# Shaping a nanobody against a DUF1934 protein

The target is a DUF1934 domain-containing protein from Oscillospiraceae: MDVMIDMTSVQIVNEDRTVTELVTEGVYRMEGDTVHISYEDSEATGFEGSVTEVEVQGERLASIRRSGTATSNLVIETNKKHYCHYAMPFGEMVIGVYTHAIRNRLTPEGGELFLRYTIDMNGSYLSDNEIRLSVRKA

The starting binder is a nanobody: QVQLVESGGGLVRPGGSLRLSCAASGSISRFFAMGWYRQAPGKQRELVARIFPGDITVYADSVKGRFTISRDNAKNAVYLQMNSLKPEDTAVYYCNAQPDLVLGIQYWGQGTQVTVSS

Predicted starting complex, target first:
Amino acid sequence: MDVMIDMTSVQIVNEDRTVTELVTEGVYRMEGDTVHISYEDSEATGFEGSVTEVEVQGERLASIRRSGTATSNLVIETNKKHYCHYAMPFGEMVIGVYTHAIRNRLTPEGGELFLRYTIDMNGSYLSDNEIRLSVRKA
Amino acid sequence: QVQLVESGGGLVRPGGSLRLSCAASGSISRFFAMGWYRQAPGKQRELVARIFPGDITVYADSVKGRFTISRDNAKNAVYLQMNSLKPEDTAVYYCNAQPDLVLGIQYWGQGTQVTVSS
Repeated sequence: MDVMIDMTSVQIVNEDRTVTELVTEGVYRMEGDTVHISYEDSEATGFEGSVTEVEVQGERLASIRRSGTATSNLVIETNKKHYCHYAMPFGEMVIGVYTHAIRNRLTPEGGELFLRYTIDMNGSYLSDNEIRLSVRKA
Repeated sequence: QVQLVESGGGLVRPGGSLRLSCAASGSISRFFAMGWYRQAPGKQRELVARIFPGDITVYADSVKGRFTISRDNAKNAVYLQMNSLKPEDTAVYYCNAQPDLVLGIQYWGQGTQVTVSS
């Protein structure tokens, strides 16, 4: 199903809030209890030539994967910590991701997803983060 | 609504030094990463250096040991100290800023010319 995707990212560092928004077209499907969302990255994302895939299973597990010219896999698992290997041309950076909440209101017709997590590097706090993703038929 | 403004470019002889500066203005008060790319005529834009949280830095092999990236988070600014400049460093240098890890949105400056010539 062709959709419009509205993603809002909120980054919080020492009470400073940074809000970033991406609006893009993509593909949406639900298979059982798993939602699949994909979109092509553009110059606006700095990853032109890549595809971003979001996968969500209930309120326990999600992933945000980028492949092509850029490669990363962010695993978001409620009340768990995972490590994201953020690949770069000259090496990689390893970021710890602890997920506080996944709120999933996605249906076969679209809907909303909310993610809340904290990131660190080598145990050192970086930021608190929220992502809201809204999907509607194109 | 982010503007990146580069400064410090110019003409310099081989072996000379330049310091590039880039300041961000607009609605974003803090960036996850900032950096510098360059593009020579007829060539693809290439990464020169990036700086990440914890002052983790990445450099192109061609500039390691000669270039140093740094940033001032309070001023939303990033700097590139370029020493021992060579004619092959001649390019337009672009400032880059990435507000957050996930969305991947990046902002670019308009570029500043660096020319290394006798």

Residues are numbered sequentially along each chain, rather than by an antibody scheme. The target site is mostly strands, mixing greasy residues such as Met93, Ile95, Met121 and Leu126 with polar ones such as Ser9, Thr20 and Arg66. Helical Ala44 and Thr45 and the loop residues Phe47 and Phe90 also contribute. All three binder CDR loops and some framework reach this surface.

Nothing here is measured: every structure and outcome comes from computational prediction. Each round modifies the best design so far and is judged against it.

## Tyr59Asp and Leu103Met

What do Tyr59Asp in CDR2 and Leu103Met in CDR3 do? The pair is predicted to be harmless, but is not kept. Binder Tyr59 only grazes target Phe90, so it has little to lose. Methionine at 103 covers the same target patch as leucine (Met7, Ser9, Thr20, Glu21) and adds Leu22, as suits a similarly sized greasy chain.

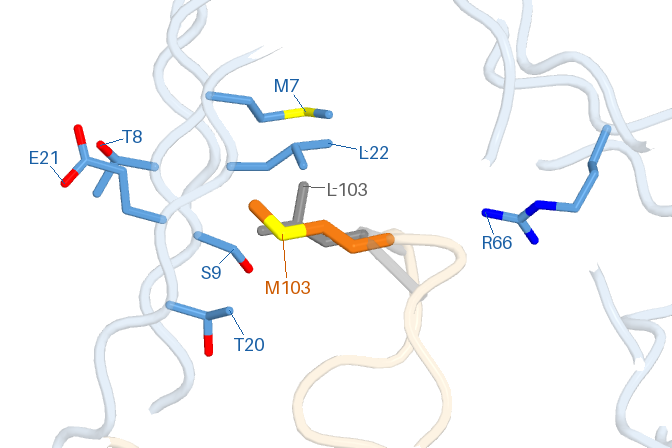
Leu103Met near target Met7, Thr20 and Leu22, with the old side chain gray, the new one orange and target residues blue. Only one of the repeated predictions is pictured each time, with dashes for its possible hydrogen bonds; only those that persist from model to model count as bonds in the text.

## Leu101Met and Gln106Phe

How about two CDR3 swaps, Leu101Met and Gln106Phe? Predicted affinity rises, and both are kept. Flexible Met101 retains target Tyr86 and Ile95 while reaching Leu74. Binder position 106 gives up a backbone hydrogen bond to target Ala44, but its new ring lies against Thr45, Gly46 and Phe47. Extra nonpolar packing may explain the gain, though neither swap can claim it alone.

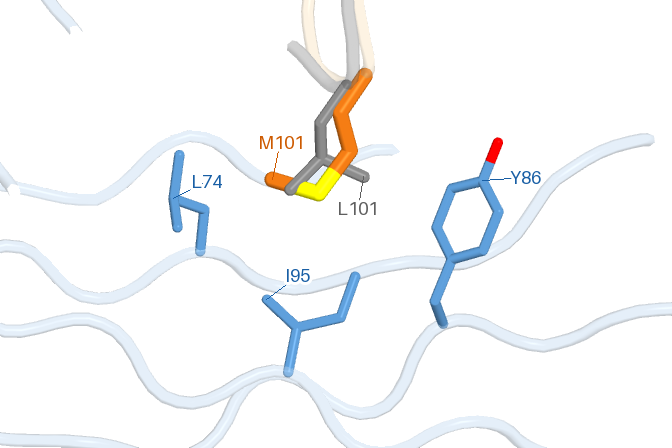
Leu101Met with target Leu74, Tyr86 and Ile95.

## Val102Tyr and Phe106Gln

What if CDR3 takes Val102Tyr and Phe106Gln? The design ranks far worse and is discarded. Binder Val102 nestles against target Ile64 and Ile131; tyrosine loses Ile131, although it hydrogen-bonds to Ser72 and the Ile64 backbone. Gln106 regains target Ala44 but loses Phe47. The new hydrogen bonds apparently cannot repay the disturbed hydrophobic fit.

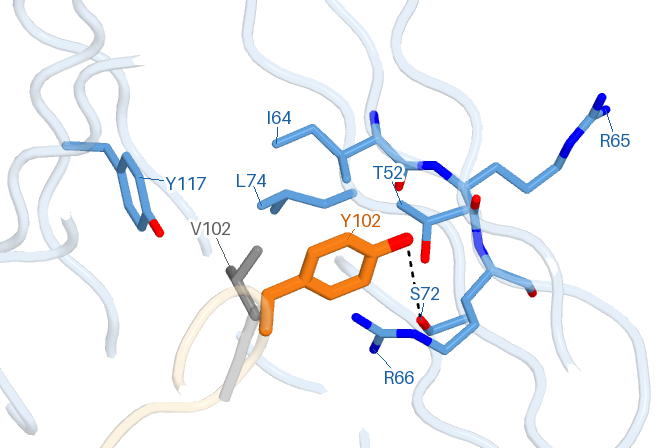
Val102Tyr with target Ile64, Arg66, Ser72 and Leu74.

## Pro53Leu and Gly54Arg

How does CDR2 respond to Pro53Leu and Gly54Arg? The pair outperforms in silico and is carried forward. Binder Pro53 touches only target Leu126, whereas leucine also reaches Gln11 and Val13. Gly54 has no steady partner, but arginine lies along target Tyr125 and Leu126 and hydrogen-bonds to the Tyr125 backbone. The longer side chains plausibly help by covering unused surface.

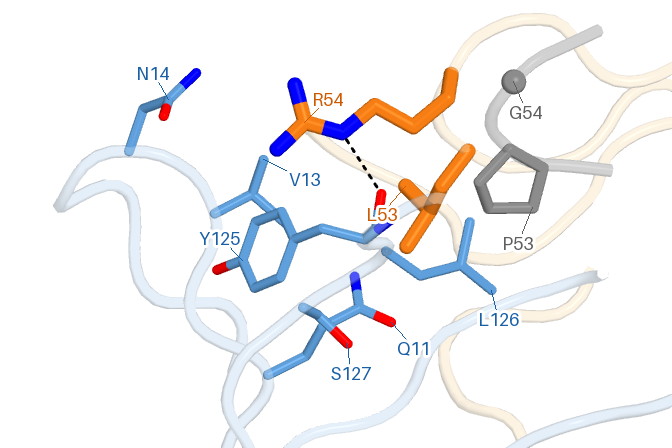
Pro53Leu and Gly54Arg with target Gln11, Val13, Tyr125 and Leu126.

## Tyr59Phe and Gly104Asn

What follows from Tyr59Phe in CDR2 and Gly104Asn in CDR3? Predicted affinity falls, so neither stays. Either ring at binder position 59 merely brushes target Phe90. Asn104 adds a hydrogen bond to target Arg66, which glycine scarcely meets, but binder Met101 loses target Ile119 and binder Leu103 loses Glu21. The loop may need glycine's backbone freedom.

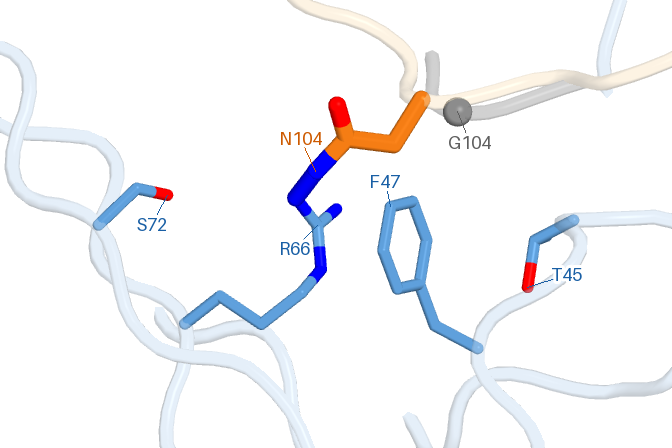
Gly104Asn with target Thr45, Phe47 and Arg66.

## Ile56Val

Does trimming CDR2 with Ile56Val matter? The design ranks about the same, and isoleucine stays. Valine preserves the contact with target Met121 and also meets Leu126. Either branched, greasy side chain seems adequate for this patch.

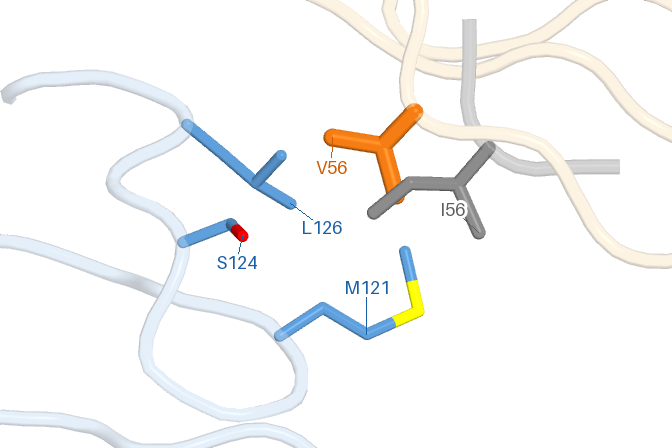
Ile56Val with target Met121, Ser124 and Leu126.

## Ile105Tyr

What does Ile105Tyr bring to CDR3? Predicted affinity increases, and this becomes the best design so far. Isoleucine only skims the target at this stage. Tyrosine rests on target Thr20, Ala44 and Thr45, hydrogen-bonds to the Glu21 backbone, and pairs its own backbone with that of Thr45. A large ring with a polar tip seems suited to spanning strand and helix.

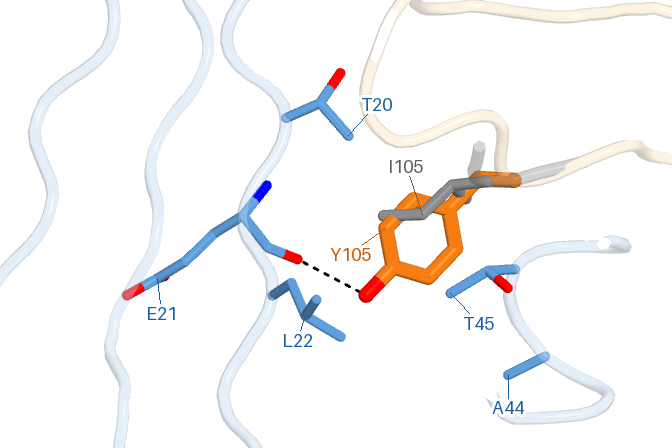
Ile105Tyr with target Thr20, Glu21, Ala44 and Thr45.

## Leu53Trp and Arg54Tyr

How does CDR2 fare with Leu53Trp and Arg54Tyr? It underperforms badly in silico, and both swaps are dropped. Binder Leu53 and Arg54 cover target Gln11, Val13, Tyr125 and Leu126, but the variant cannot be placed with confidence. Crowding by adjacent rings is possible, though there are no reliable contacts to confirm it.

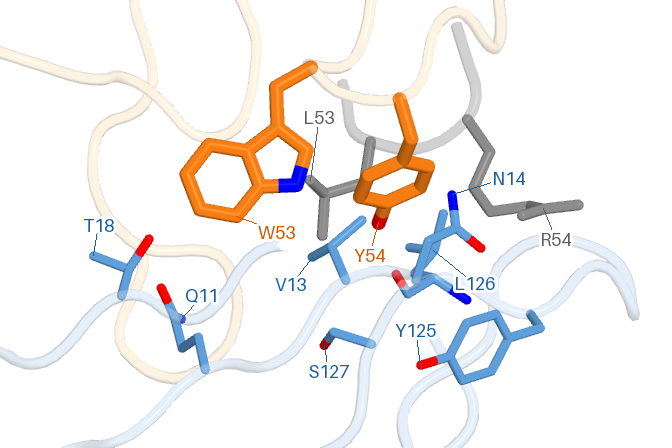
Arg54Tyr and Leu53Trp with target Gln11, Val13, Tyr125 and Leu126.

## Phe106Leu

What happens with Phe106Leu in CDR3? The swap is predicted to be harmless, and phenylalanine remains. Leucine keeps the contact with target Phe47 and adds Gly46 and Pro89. This suggests that nonpolar bulk serves here even without a ring.

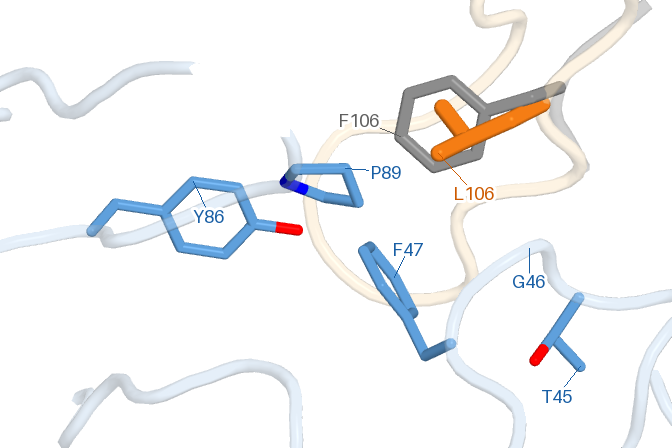
Phe106Leu with target Gly46, Phe47 and Pro89.

## Val102Glu

What about a charge in CDR3, through Val102Glu? Predicted affinity holds steady, so valine stays. Glutamate forms a salt bridge with target Arg66 and still touches Ile131, but loses Ile64 and the backbone hydrogen bond to Arg66. The charge pairing may just offset those losses and the cost of shedding water.

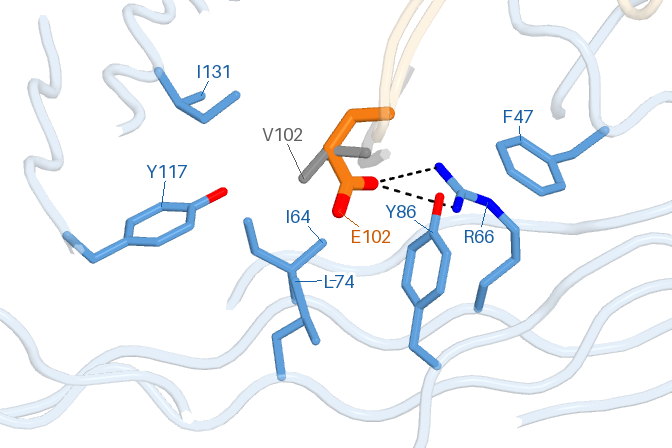
Val102Glu with target Ile64, Arg66 and Ile131.

## Asp100Gly and Gly104Gln

Where do Asp100Gly and Gly104Gln leave CDR3? The design ranks worse and is set aside. Removing the binder's Asp100 side chain forfeits a hydrogen bond to target Ser9 and contact with Thr20. Gln104 gains target Phe47, Tyr86 and a hydrogen bond to Arg66. Both variants replacing binder Gly104 thus lose ground despite new contacts, but each carries another swap, so the cause stays uncertain.

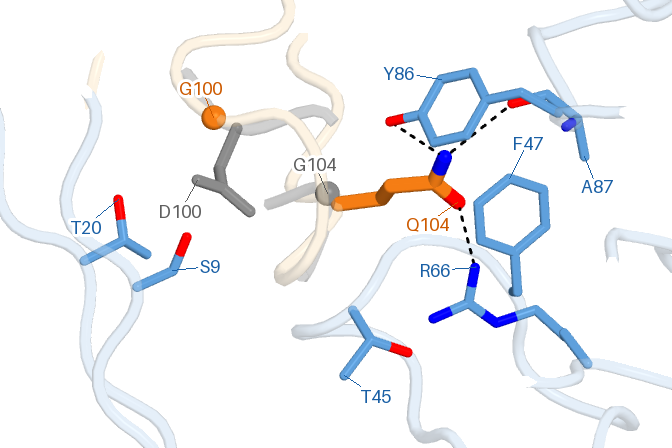
Gly104Gln and Asp100Gly with target Ser9, Thr20, Arg66 and Tyr86.

## Ile56Val and Pro99Arg

What if Ile56Val accompanies Pro99Arg in CDR3? The pair is predicted to be helpful, and both are adopted. Binder Pro99 hardly reaches the target, whereas arginine lies on target Thr20 and hydrogen-bonds to it and to the Val19 backbone. Val56 touches target Met121 as well as Leu126. Since Ile56Val alone was neutral in an earlier design, arginine is the likelier contributor.

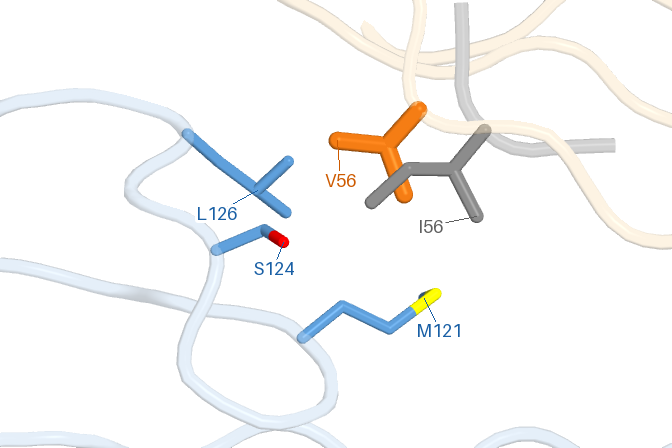
Ile56Val with target Met121, Ser124 and Leu126.

## Asp100Asn and Tyr105Ile

How do Asp100Asn and Tyr105Ile play out in CDR3? The ranking is essentially unchanged, and neither is kept. Asparagine preserves the hydrogen bond to target Ser9, suggesting that charge is dispensable there. Ile105 retains only the backbone bond to target Thr45. Given tyrosine's earlier benefit, the contacts do not explain why losing it costs so little here.

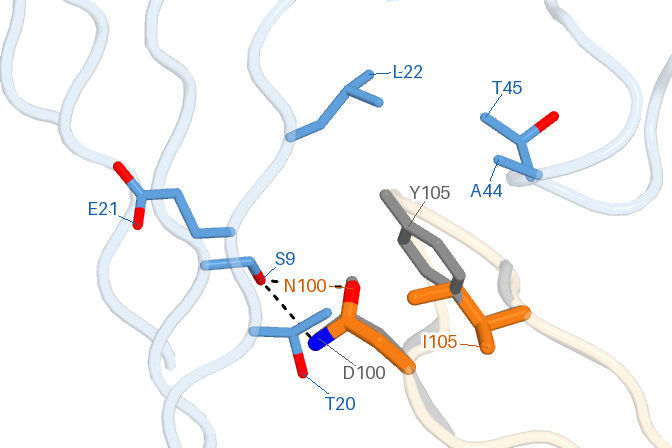
Tyr105Ile and Asp100Asn with target Ser9, Thr20, Glu21 and Thr45.

## Leu53Lys

What does Leu53Lys do in CDR2? It performs comparably in silico, so leucine stays. Lysine still lies against target Gln11 and Val13, though it loses Leu126. Its hydrocarbon stem can probably stand in for much of leucine.

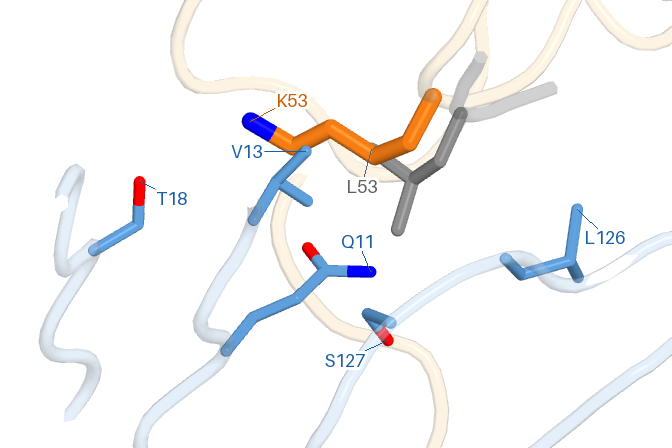
Leu53Lys with target Gln11, Val13 and Leu126.

## Ser29Glu and Leu103Ser

What comes of Ser29Glu in CDR1 with Leu103Ser in CDR3? Predicted affinity is about level, and the pair is not adopted. Binder position 29 goes from brushing target Thr18 to having no steady partner. Ser103 keeps target Leu22 but loses Met7, Ser9, Thr20 and Glu21. Leucine's broad footprint may therefore be worth less than it looks.

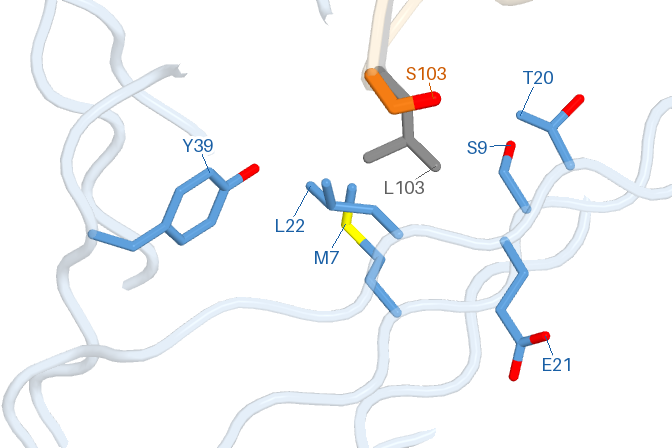
Leu103Ser with target Met7, Ser9, Thr20 and Leu22.

## Phe32Arg and Arg99Val

And Phe32Arg in CDR1 together with Arg99Val in CDR3? Predicted affinity decreases sharply, and both are rejected. Binder Phe32 sits on target Met93 and Leu126; arginine turns instead to Ser9 and Gln11. Val99 touches target Thr20 but cannot make arginine's hydrogen bonds. The whole binder shifts, and CDR2 contacts are lost too, plausibly because these swaps loosen its hold on both greasy and polar surfaces.

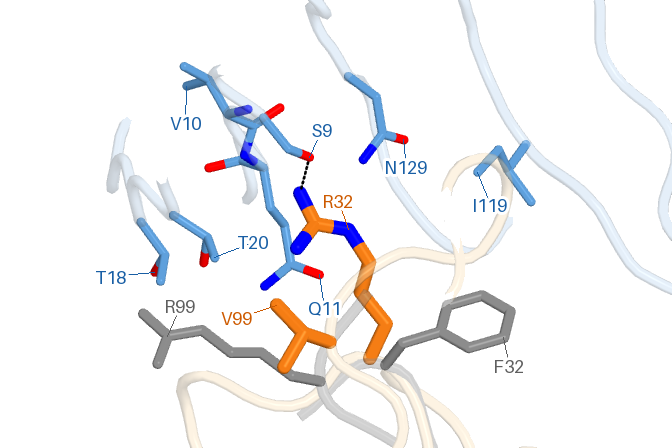
Phe32Arg and Arg99Val with target Ser9, Gln11 and Thr20.

## Met101Gln

How does Met101Gln affect CDR3? It is predicted to be harmless, and methionine is retained. Glutamine exchanges packing against target Tyr86, Ile95 and Ile119 for a hydrogen bond to Tyr86. That polar partner may make an otherwise greasy spot tolerant of an amide.

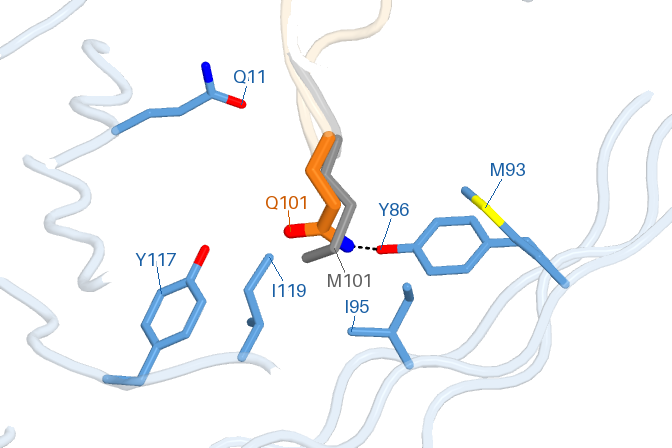
Met101Gln with target Tyr86, Ile95 and Ile119.

## What this target wants

The best design overall carries Pro53Leu, Gly54Arg, Ile56Val, Pro99Arg, Leu101Met, Ile105Tyr and Gln106Phe. It ranks far better than the start and has a confidently predicted interface.

Its sequence is: QVQLVESGGGLVRPGGSLRLSCAASGSISRFFAMGWYRQAPGKQRELVARIFLRDVTVYADSVKGRFTISRDNAKNAVYLQMNSLKPEDTAVYYCNAQRDMVLGYFYWGQGTQVTVSS

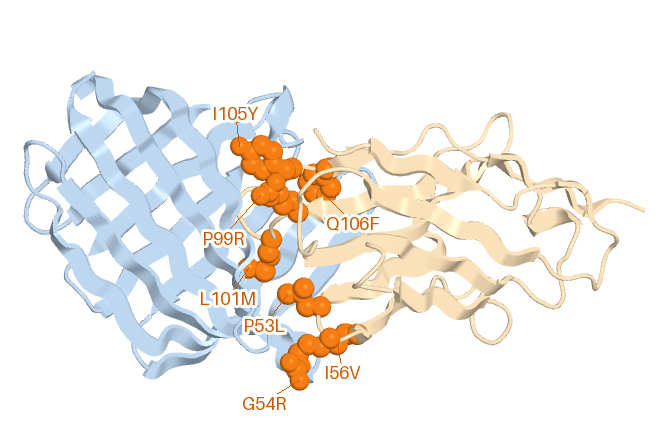
The whole final complex, with the target pale blue, the binder pale orange and side chains that differ from the start as orange spheres.

The predictions favor nonpolar cover for the target's Met93, Met121 and Leu126, supplied by binder Phe32, Phe52, Leu53 and a branched residue at 56. Binder Arg54 extends this along target Tyr125, while binder Arg30 forms a salt bridge with target Asp16.

In CDR3, they favor a long hydrogen-bond donor at 99, aspartate or asparagine at 100 for target Ser9, and glycine at 104. Phenylalanine or leucine at 106 suits target Phe47. Tyrosine at 105 links strand and helix, though its advantage depends on context. Binder positions 101 to 103 make many of the contacts, yet accept certain polar replacements.

The combinations to avoid, according to the predictions, are large rings at both 53 and 54, tyrosine at 102 with glutamine at 106, and arginine at 32 with valine at 99. Replacing binder Gly104 also looks risky, even when it adds a hydrogen bond.